User: The target is a DUF982 domain-containing protein from Rhizobiaceae. What site does it offer this 72-residue minibinder?

Target sequence: MLTEHWSTPVRIGDSSINSPLQAHGFMMREWPNTKYLTFAEAHLAILAALDGRQSIEEARTRFVTAVLDAELDHPGFERLPTAGGLF

Starting binder: MSEKLKLIKIILRNLEEFAKFGFDDAEEVLELMAALDPEIRELIEKGEIDPNKYKSVEEAIEYFRKYLEENQ

Predicted structure:
């Protein structure tokens, strides 16, 4: 489902990204100009999840990796509480 | 061939979005798709898609648009 939420929000600054659809929108409009391979991997996984061809949790995993690689969790961004998570 | 046409449509949509991001290396993008999608890997292994055929992402887009136009 296009609006289905993954299990744990991904925090980027004041934003909370809850679904593949929200992640796709963020990636298209708000991502820094420099895009690494991890961005490309996350983008493909998110598109596949939106198509129903891949799980939304797999897309979340790749999205989180891209966020960390782009350092979007650094000054001006908040991470999720450490109780059970890396973000 | 209906399954192949579905996969070609997905590949084209992905290429069009990668072009918006500024990726231009068609081989790299197609191989990345294949690494993440076994059905796309299979098309390459069968010789249905040749990642080395295109000089750019935009050239690949033109090829796949024409392919779909001719096979629908």
């Amino acid at each position: 489902m296009l609006t289905e939420h993954w299990s744990t929000p991904v925090r980027i600054g004041d934003s909370s990204i809850n679904s593949p659809l929200q992640a796709h929108g963020f990636m298209m409009r708000e991502w820094p100009n420099t895009k690494y391979l991890t961005f490309a991997e996350a983008h493909l996984a998110i598109l596949a999840a939106l198509d129903g061809r891949q799980s939304i949790e797999e897309a979340r995993t790749r999205f989180v990796t891209a966020v960390l690689d782009a350092e979007l969790d650094h000054p001006g961004f908040e991470r999720l509480p450490t109780a059970g998570g890396l973000f | 061939m209906s399954e192949k046409l579905k996969l070609i449509k997905i590949i084209l949509r992905n290429l069009e979005e990668f072009a918006k991001f500024g990726f231009d290396d068609a081989e790299e993008v197609l191989e990345l798709m294949a690494a993440l999608d076994p059905e796309i890997r299979e098309l390459i292994e069968k010789g249905e898609i040749d990642p080395n055929k295109y000089k750019s992402v935009e050239e690949a887009i033109e090829y796949f648009r024409k392919y779909l136009e001719e096979n629908q």

Reply: The site is mostly helical. Target Met28, Leu37, Ala40, Leu44 and Leu47 form a hydrophobic surface, accompanied by His24, His43 and the charged Glu41, Asp51 and Arg53. The binder covers it with its first two helices and adjoining loops. All structures and effects on binding here are computed, reflecting how a structure prediction model judges the interface, and none is measured.

User: What does Ala35→Lys do in the binder's second helix?

Reply: The design ranks better and becomes the running best. Alanine has no stable contact, whereas the longer, positively charged lysine reaches target Glu41. That salt bridge probably explains the gain.

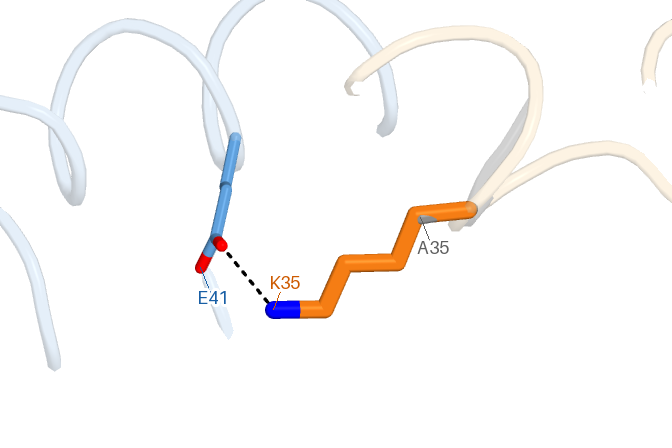
Ala35→Lys beside target Glu41, with the old side chain gray, the new one orange and target residues blue. These views use one predicted model apiece and draw its polar contacts as dashes; the text follows the consensus of the predictions, so the two can differ.

User: What about Asn14→Glu/Ala26→His, in the first and second helices?

Reply: Predicted binding is greatly reduced. Binder Asn14 rests against target Leu44. Glutamate keeps that contact, adds Leu47 and hydrogen-bonds to His43, while binder Glu17 loses its bonds to target His24 and His43. The glutamates may compete. Position 26 makes no steady contact either way, but its share cannot be separated.

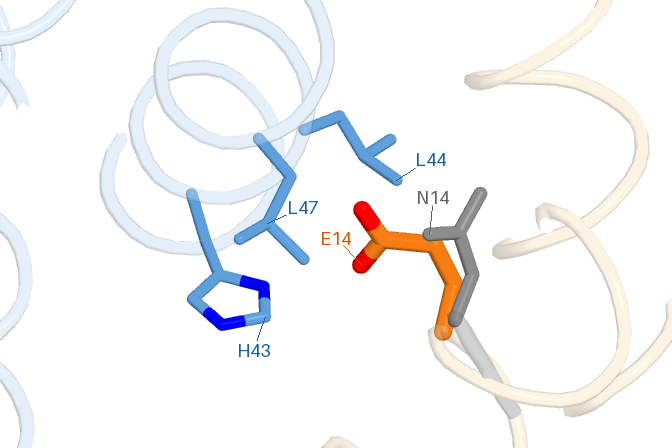
Asn14→Glu with target His43, Leu44 and Leu47.

User: And Phe23→Trp, in the loop between those helices?

Reply: The modelled interface improves greatly, so Trp23 joins Lys35 in the running best. Both rings lie against the target's Lys35 and Ala40, but the larger indole may fill the space better. Elsewhere, binder Phe18 gains contact with target His43, and binder Glu39 pairs with target Arg53.

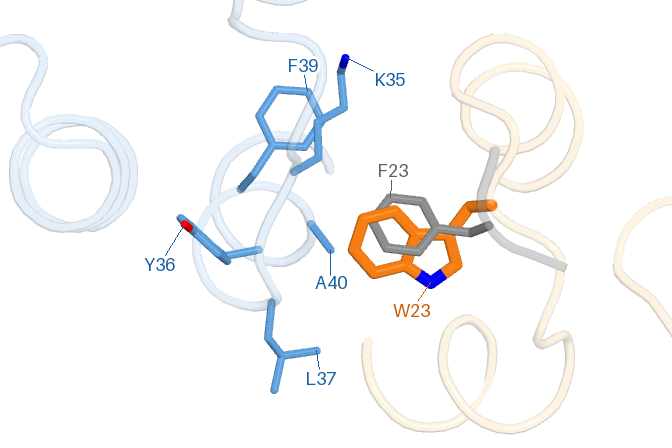
Phe23→Trp with target Lys35, Tyr36, Leu37, Phe39 and Ala40.

User: How does Arg13→Leu fare in the first helix?

Reply: It ranks worse. Arginine lies along target Leu47 and forms a salt bridge with Asp51, while leucine does neither. The binder's salt bridges to target Arg53 also disappear. Reach and positive charge both seem useful here.

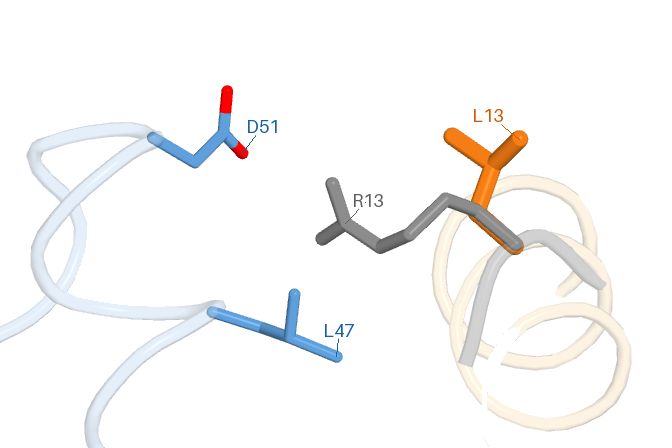
Arg13→Leu with target Leu47 and Asp51.

User: What happens with Glu17→Ala, one turn along?

Reply: This design is far inferior by the score. Glutamate hydrogen-bonds to target His24 and His43 and touches Met28 and Leu47. Alanine only grazes His43, so the substitution apparently removes a polar anchor.

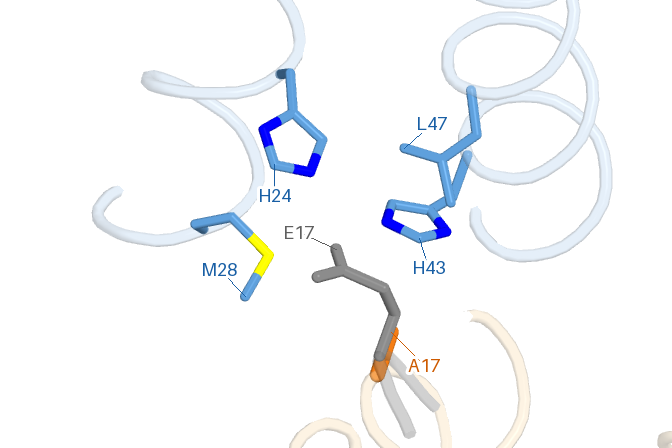
Glu17→Ala with target His24, Met28, His43 and Leu47.

User: And Glu28→Leu in the second helix?

Reply: It ranks far worse. Either side chain touches target Leu37, so the local contact does not explain the drop. Binder Arg13, Phe18 and Leu32 each lose some packing, which may reflect a shifted fit.

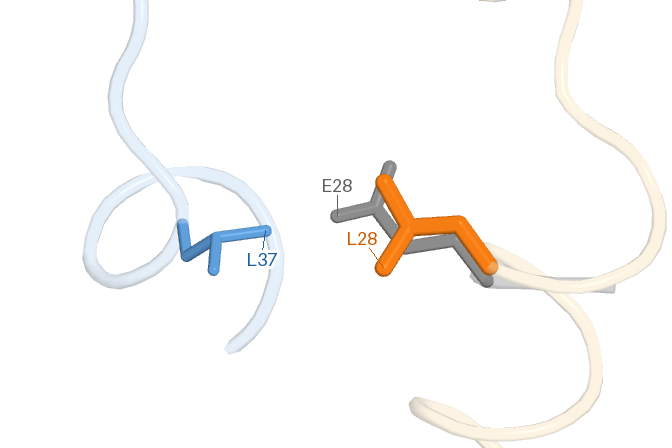
Glu28→Leu with target Leu37.

User: What about Lys20→Met/Leu36→Val, across the first two helices?

Reply: The modelled interface deteriorates sharply. Methionine touches target Met28, as lysine does. Valine retains leucine's contacts with target Glu41, Leu44 and Gln54 but trades Arg62 for Ala45. Binder Arg13 and Glu17 also slip off target Leu47. This pair alone cannot show which substitution is responsible.

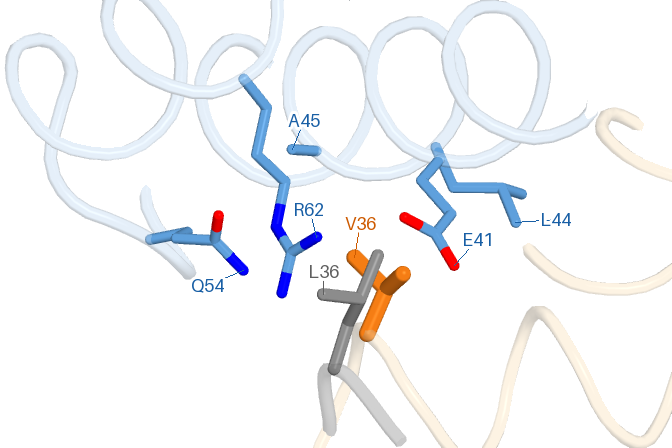
Leu36→Val with target Glu41, Leu44, Ala45, Gln54 and Arg62.

User: How does Lys35→Gln/Asp37→Val do, in the second helix and the following loop?

Reply: Predicted binding is much reduced. The pair removes the charges behind two salt bridges, binder Lys35 to target Glu41 and binder Asp37 to target Arg53. That is a plausible cause, but the variant cannot be placed reliably, so its contacts are unknown.

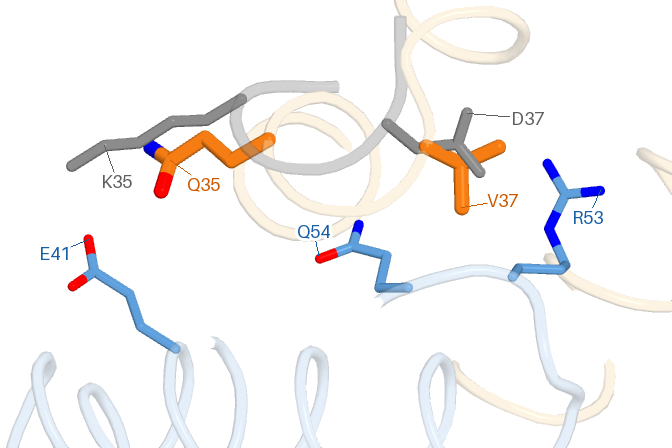
Lys35→Gln/Asp37→Val laid onto the earlier design's pose, with target Glu41, Arg53 and Gln54.

User: What does Glu17→Phe do?

Reply: It ranks far below the running best. The ring touches target His24, Met28, His43 and Leu47 but cannot make glutamate's hydrogen bonds. Covering the same residues appears to be no replacement for bonding to the histidines.

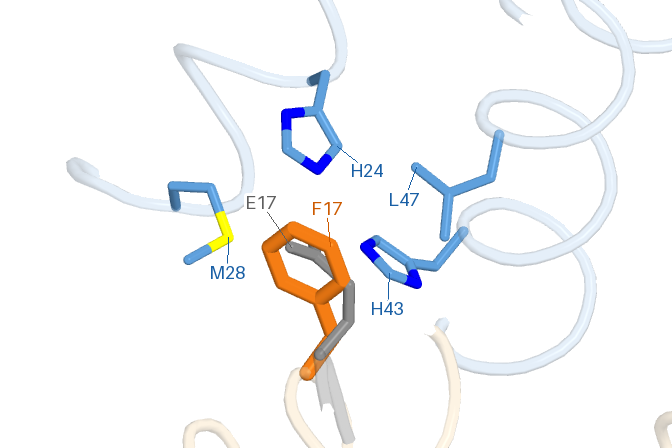
Glu17→Phe with target His24, Met28, His43 and Leu47.

User: And Asp37→Met?

Reply: By the score, it is far inferior. Aspartate's salt bridge with target Arg53 gives way to a glancing contact, and binder Glu39 loses its bridge to that arginine too. A nonpolar side chain seems poorly suited to this charged edge.

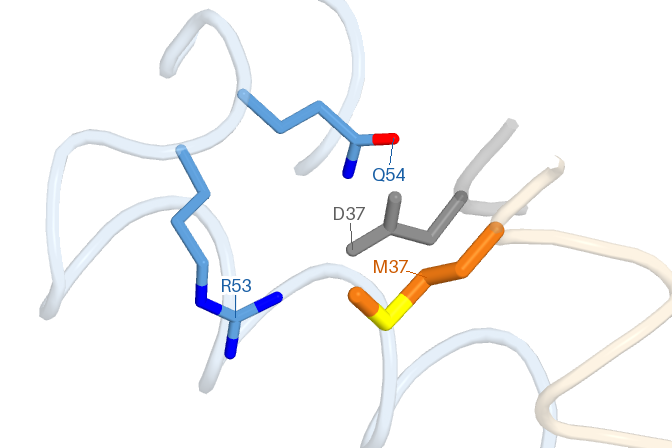
Asp37→Met with target Arg53 and Gln54.

User: How about Glu17→Leu?

Reply: Predicted binding is strongly reduced. Leucine sits against target Met28 and His43, but the hydrogen bonds are gone. Small, aromatic and aliphatic replacements all fall well short, which points to glutamate's polar end as the important feature.

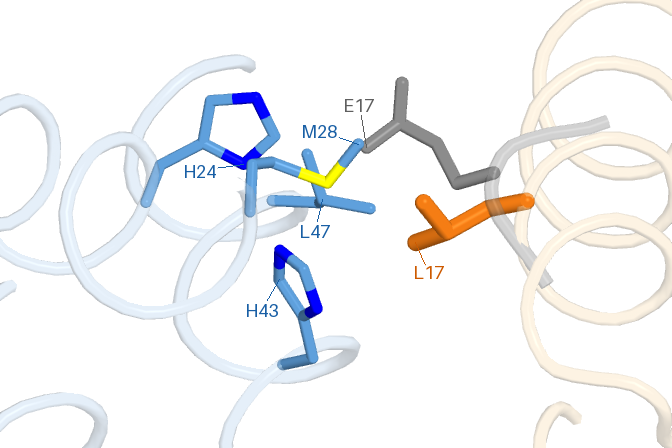
Glu17→Leu with target His24, Met28, His43 and Leu47.

User: What comes of Leu36→Met/Asp37→Gln?

Reply: This design is superior by the score, and both substitutions enter the running best. Methionine keeps leucine's contacts with target Glu41, Leu44, Gln54 and Arg62. Glutamine gives up the bridge to target Arg53, instead hydrogen-bonding to the Leu44 backbone and resting on Ala48. Binder Phe21 and Gly22 also gain backbone hydrogen bonds with target Thr34 and Lys35, respectively. This comparison credits only the pair.

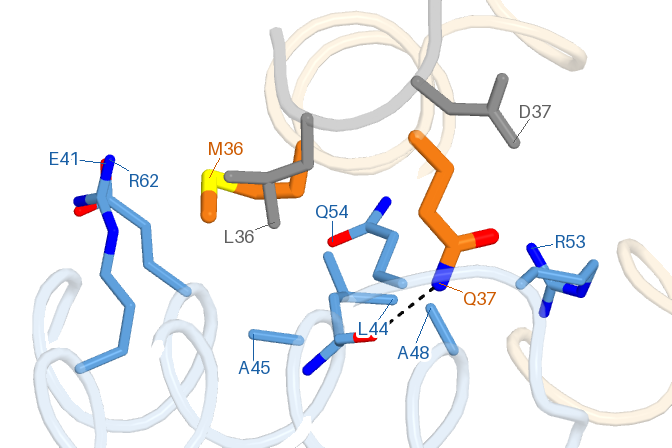
Leu36→Met/Asp37→Gln with target Glu41, Leu44, Ala48, Arg53, Gln54 and Arg62.

User: What if Gln37→Asp follows, with Met36 retained?

Reply: It ranks worse, so Gln37 stays. The bridge to target Arg53 returns, but glutamine's contacts vanish, along with the new backbone bonds of binder Phe21 and Gly22. This isolates a benefit from glutamine, perhaps because its amide can donate a hydrogen bond to the target backbone, which aspartate cannot.

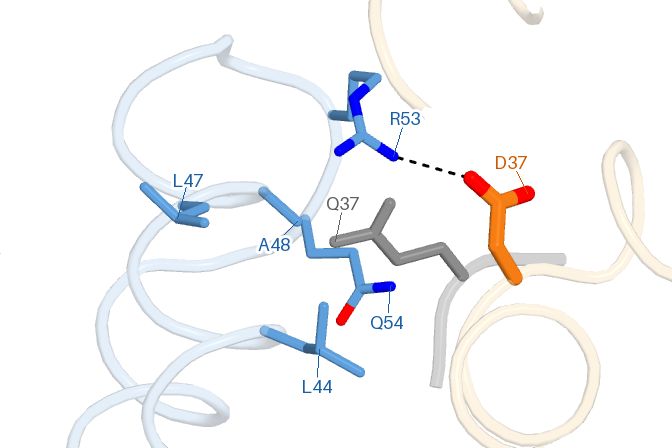
Gln37→Asp with target Leu44, Leu47, Ala48, Arg53 and Gln54.

User: And Lys20→Met by itself?

Reply: The modelled interface deteriorates markedly. Methionine settles against target Met28, which lysine now only brushes. However, binder Glu17 loses target Leu47, and binder Phe21 loses target Thr34. Closer local packing may come at the neighbors' expense.

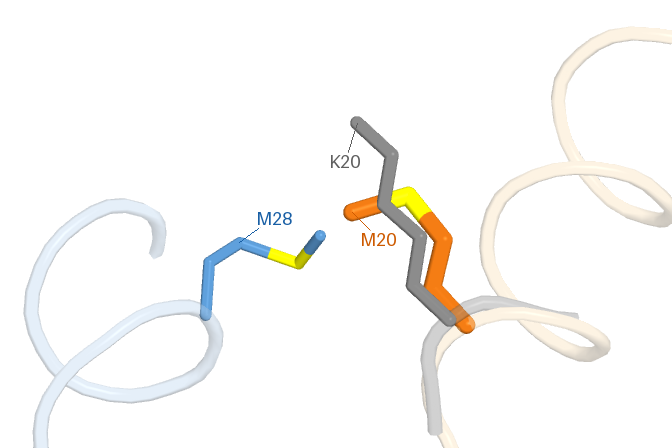
Lys20→Met with target Met28.

User: What does Phe18→Met do in the first helix?

Reply: Predicted binding is reduced. Phenylalanine spans target Ala40, His43 and Leu44, while methionine misses Leu44. A flexible chain probably covers this patch less well than a broad ring.

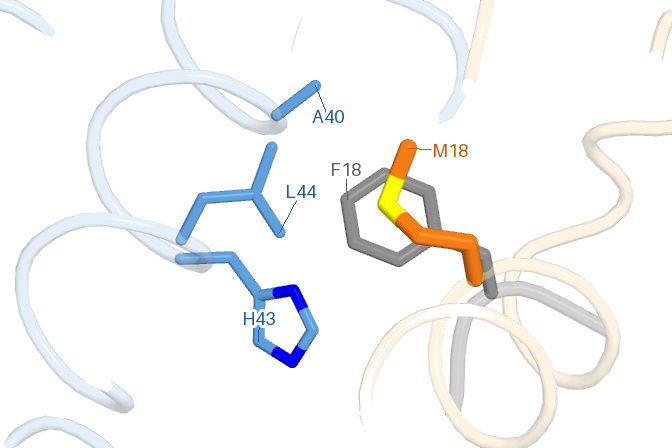
Phe18→Met with target Ala40, His43 and Leu44.

User: How about Lys6→Arg, early in that helix?

Reply: Predicted binding is essentially unchanged, and the running best keeps Lys6. Lysine has no steady contact, while arginine approaches the like-charged target Arg53. Binder Gln37 gains a hydrogen bond to that residue, possibly offsetting the repulsion.

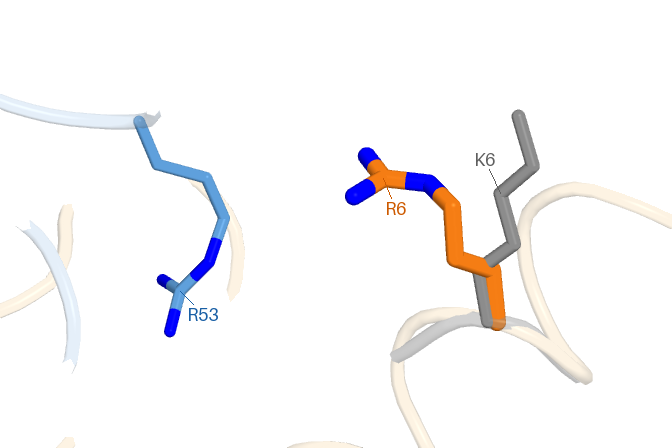
Lys6→Arg with target Arg53.

User: And Arg13→Val/Phe21→Gln, both in the first helix?

Reply: The design ranks far worse. Valine loses the salt bridge to target Asp51. Glutamine still touches and hydrogen-bonds to target Thr34 but lacks the ring's contacts with Met28, Phe39 and His43. Binder Glu17 also loses its histidine bonds, suggesting that one or both of these neighbors help position it.

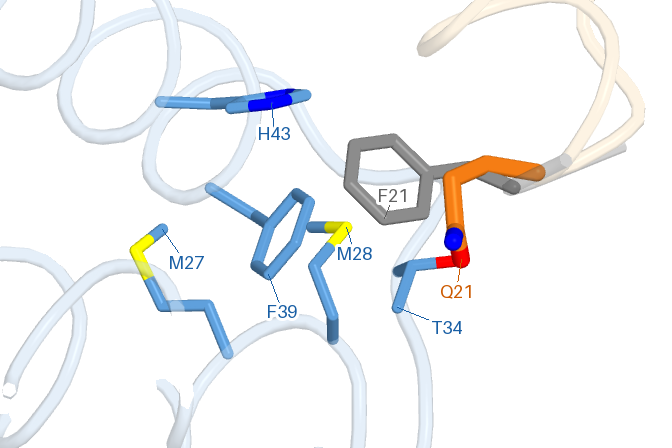
Phe21→Gln with target Met27, Met28, Thr34, Phe39 and His43.

User: What happens with Phe18→Leu?

Reply: It is inferior by the score. Leucine keeps target Ala40 and Leu44 but misses His43, and binder Met33, Met36 and Gln37 each lose an interaction. Like methionine, it seems unable to span the whole patch.

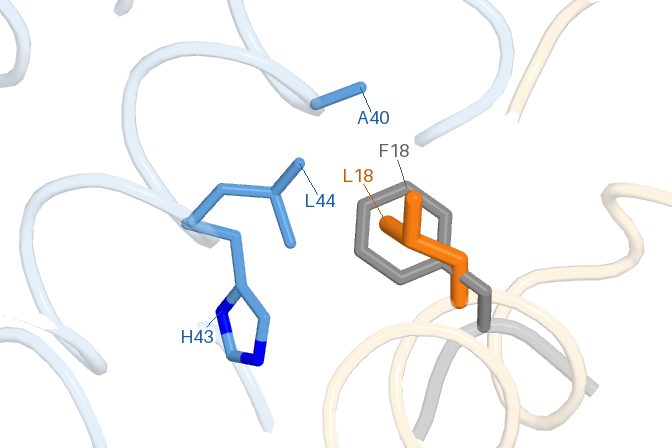
Phe18→Leu with target Ala40, His43 and Leu44.

User: Which design is best overall, and what does this target want from a binder?

Reply: The best carries Phe23→Trp/Ala35→Lys/Leu36→Met/Asp37→Gln. It ranks far better than the start, with a confidently predicted interface.

Final binder: MSEKLKLIKIILRNLEEFAKFGWDDAEEVLELMAKMQPEIRELIEKGEIDPNKYKSVEEAIEYFRKYLEENQ

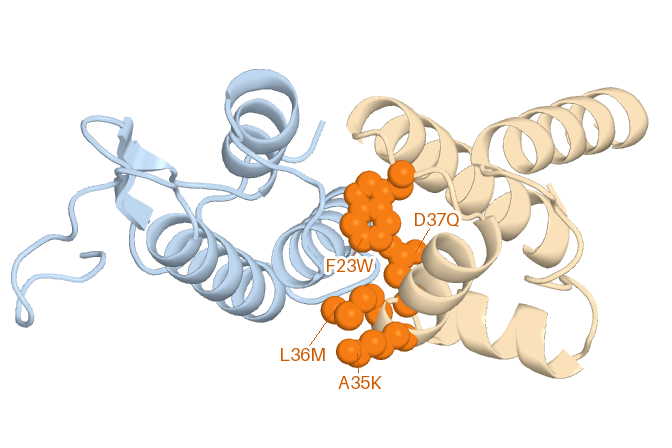
The final complex, with the target pale blue, the binder pale orange and side chains that differ from the start as orange spheres.

The predictions favor aromatic packing around a polar anchor. On the binder's first helix, Glu17 bonds to target His24 and His43, and Phe18 spans target Ala40, His43 and Leu44. Binder Phe21 covers target Met28 and Phe39, although its contribution is not isolated. In the following loop, tryptophan at position 23 is strongly preferred to phenylalanine.

Around that core, they favor matched polar partners: binder Arg13 for target Asp51, binder Lys35 for target Glu41, and binder Gln37, alongside Met36, for the target's Leu44 backbone.

They disfavor replacing the ring at binder position 18 with leucine or methionine, and possibly adding a second glutamate at 14. Above all, they disfavor the nonpolar replacements tried at binder positions 13, 17, 20, 28 and 37, even where a hydrophobic target residue lies within reach.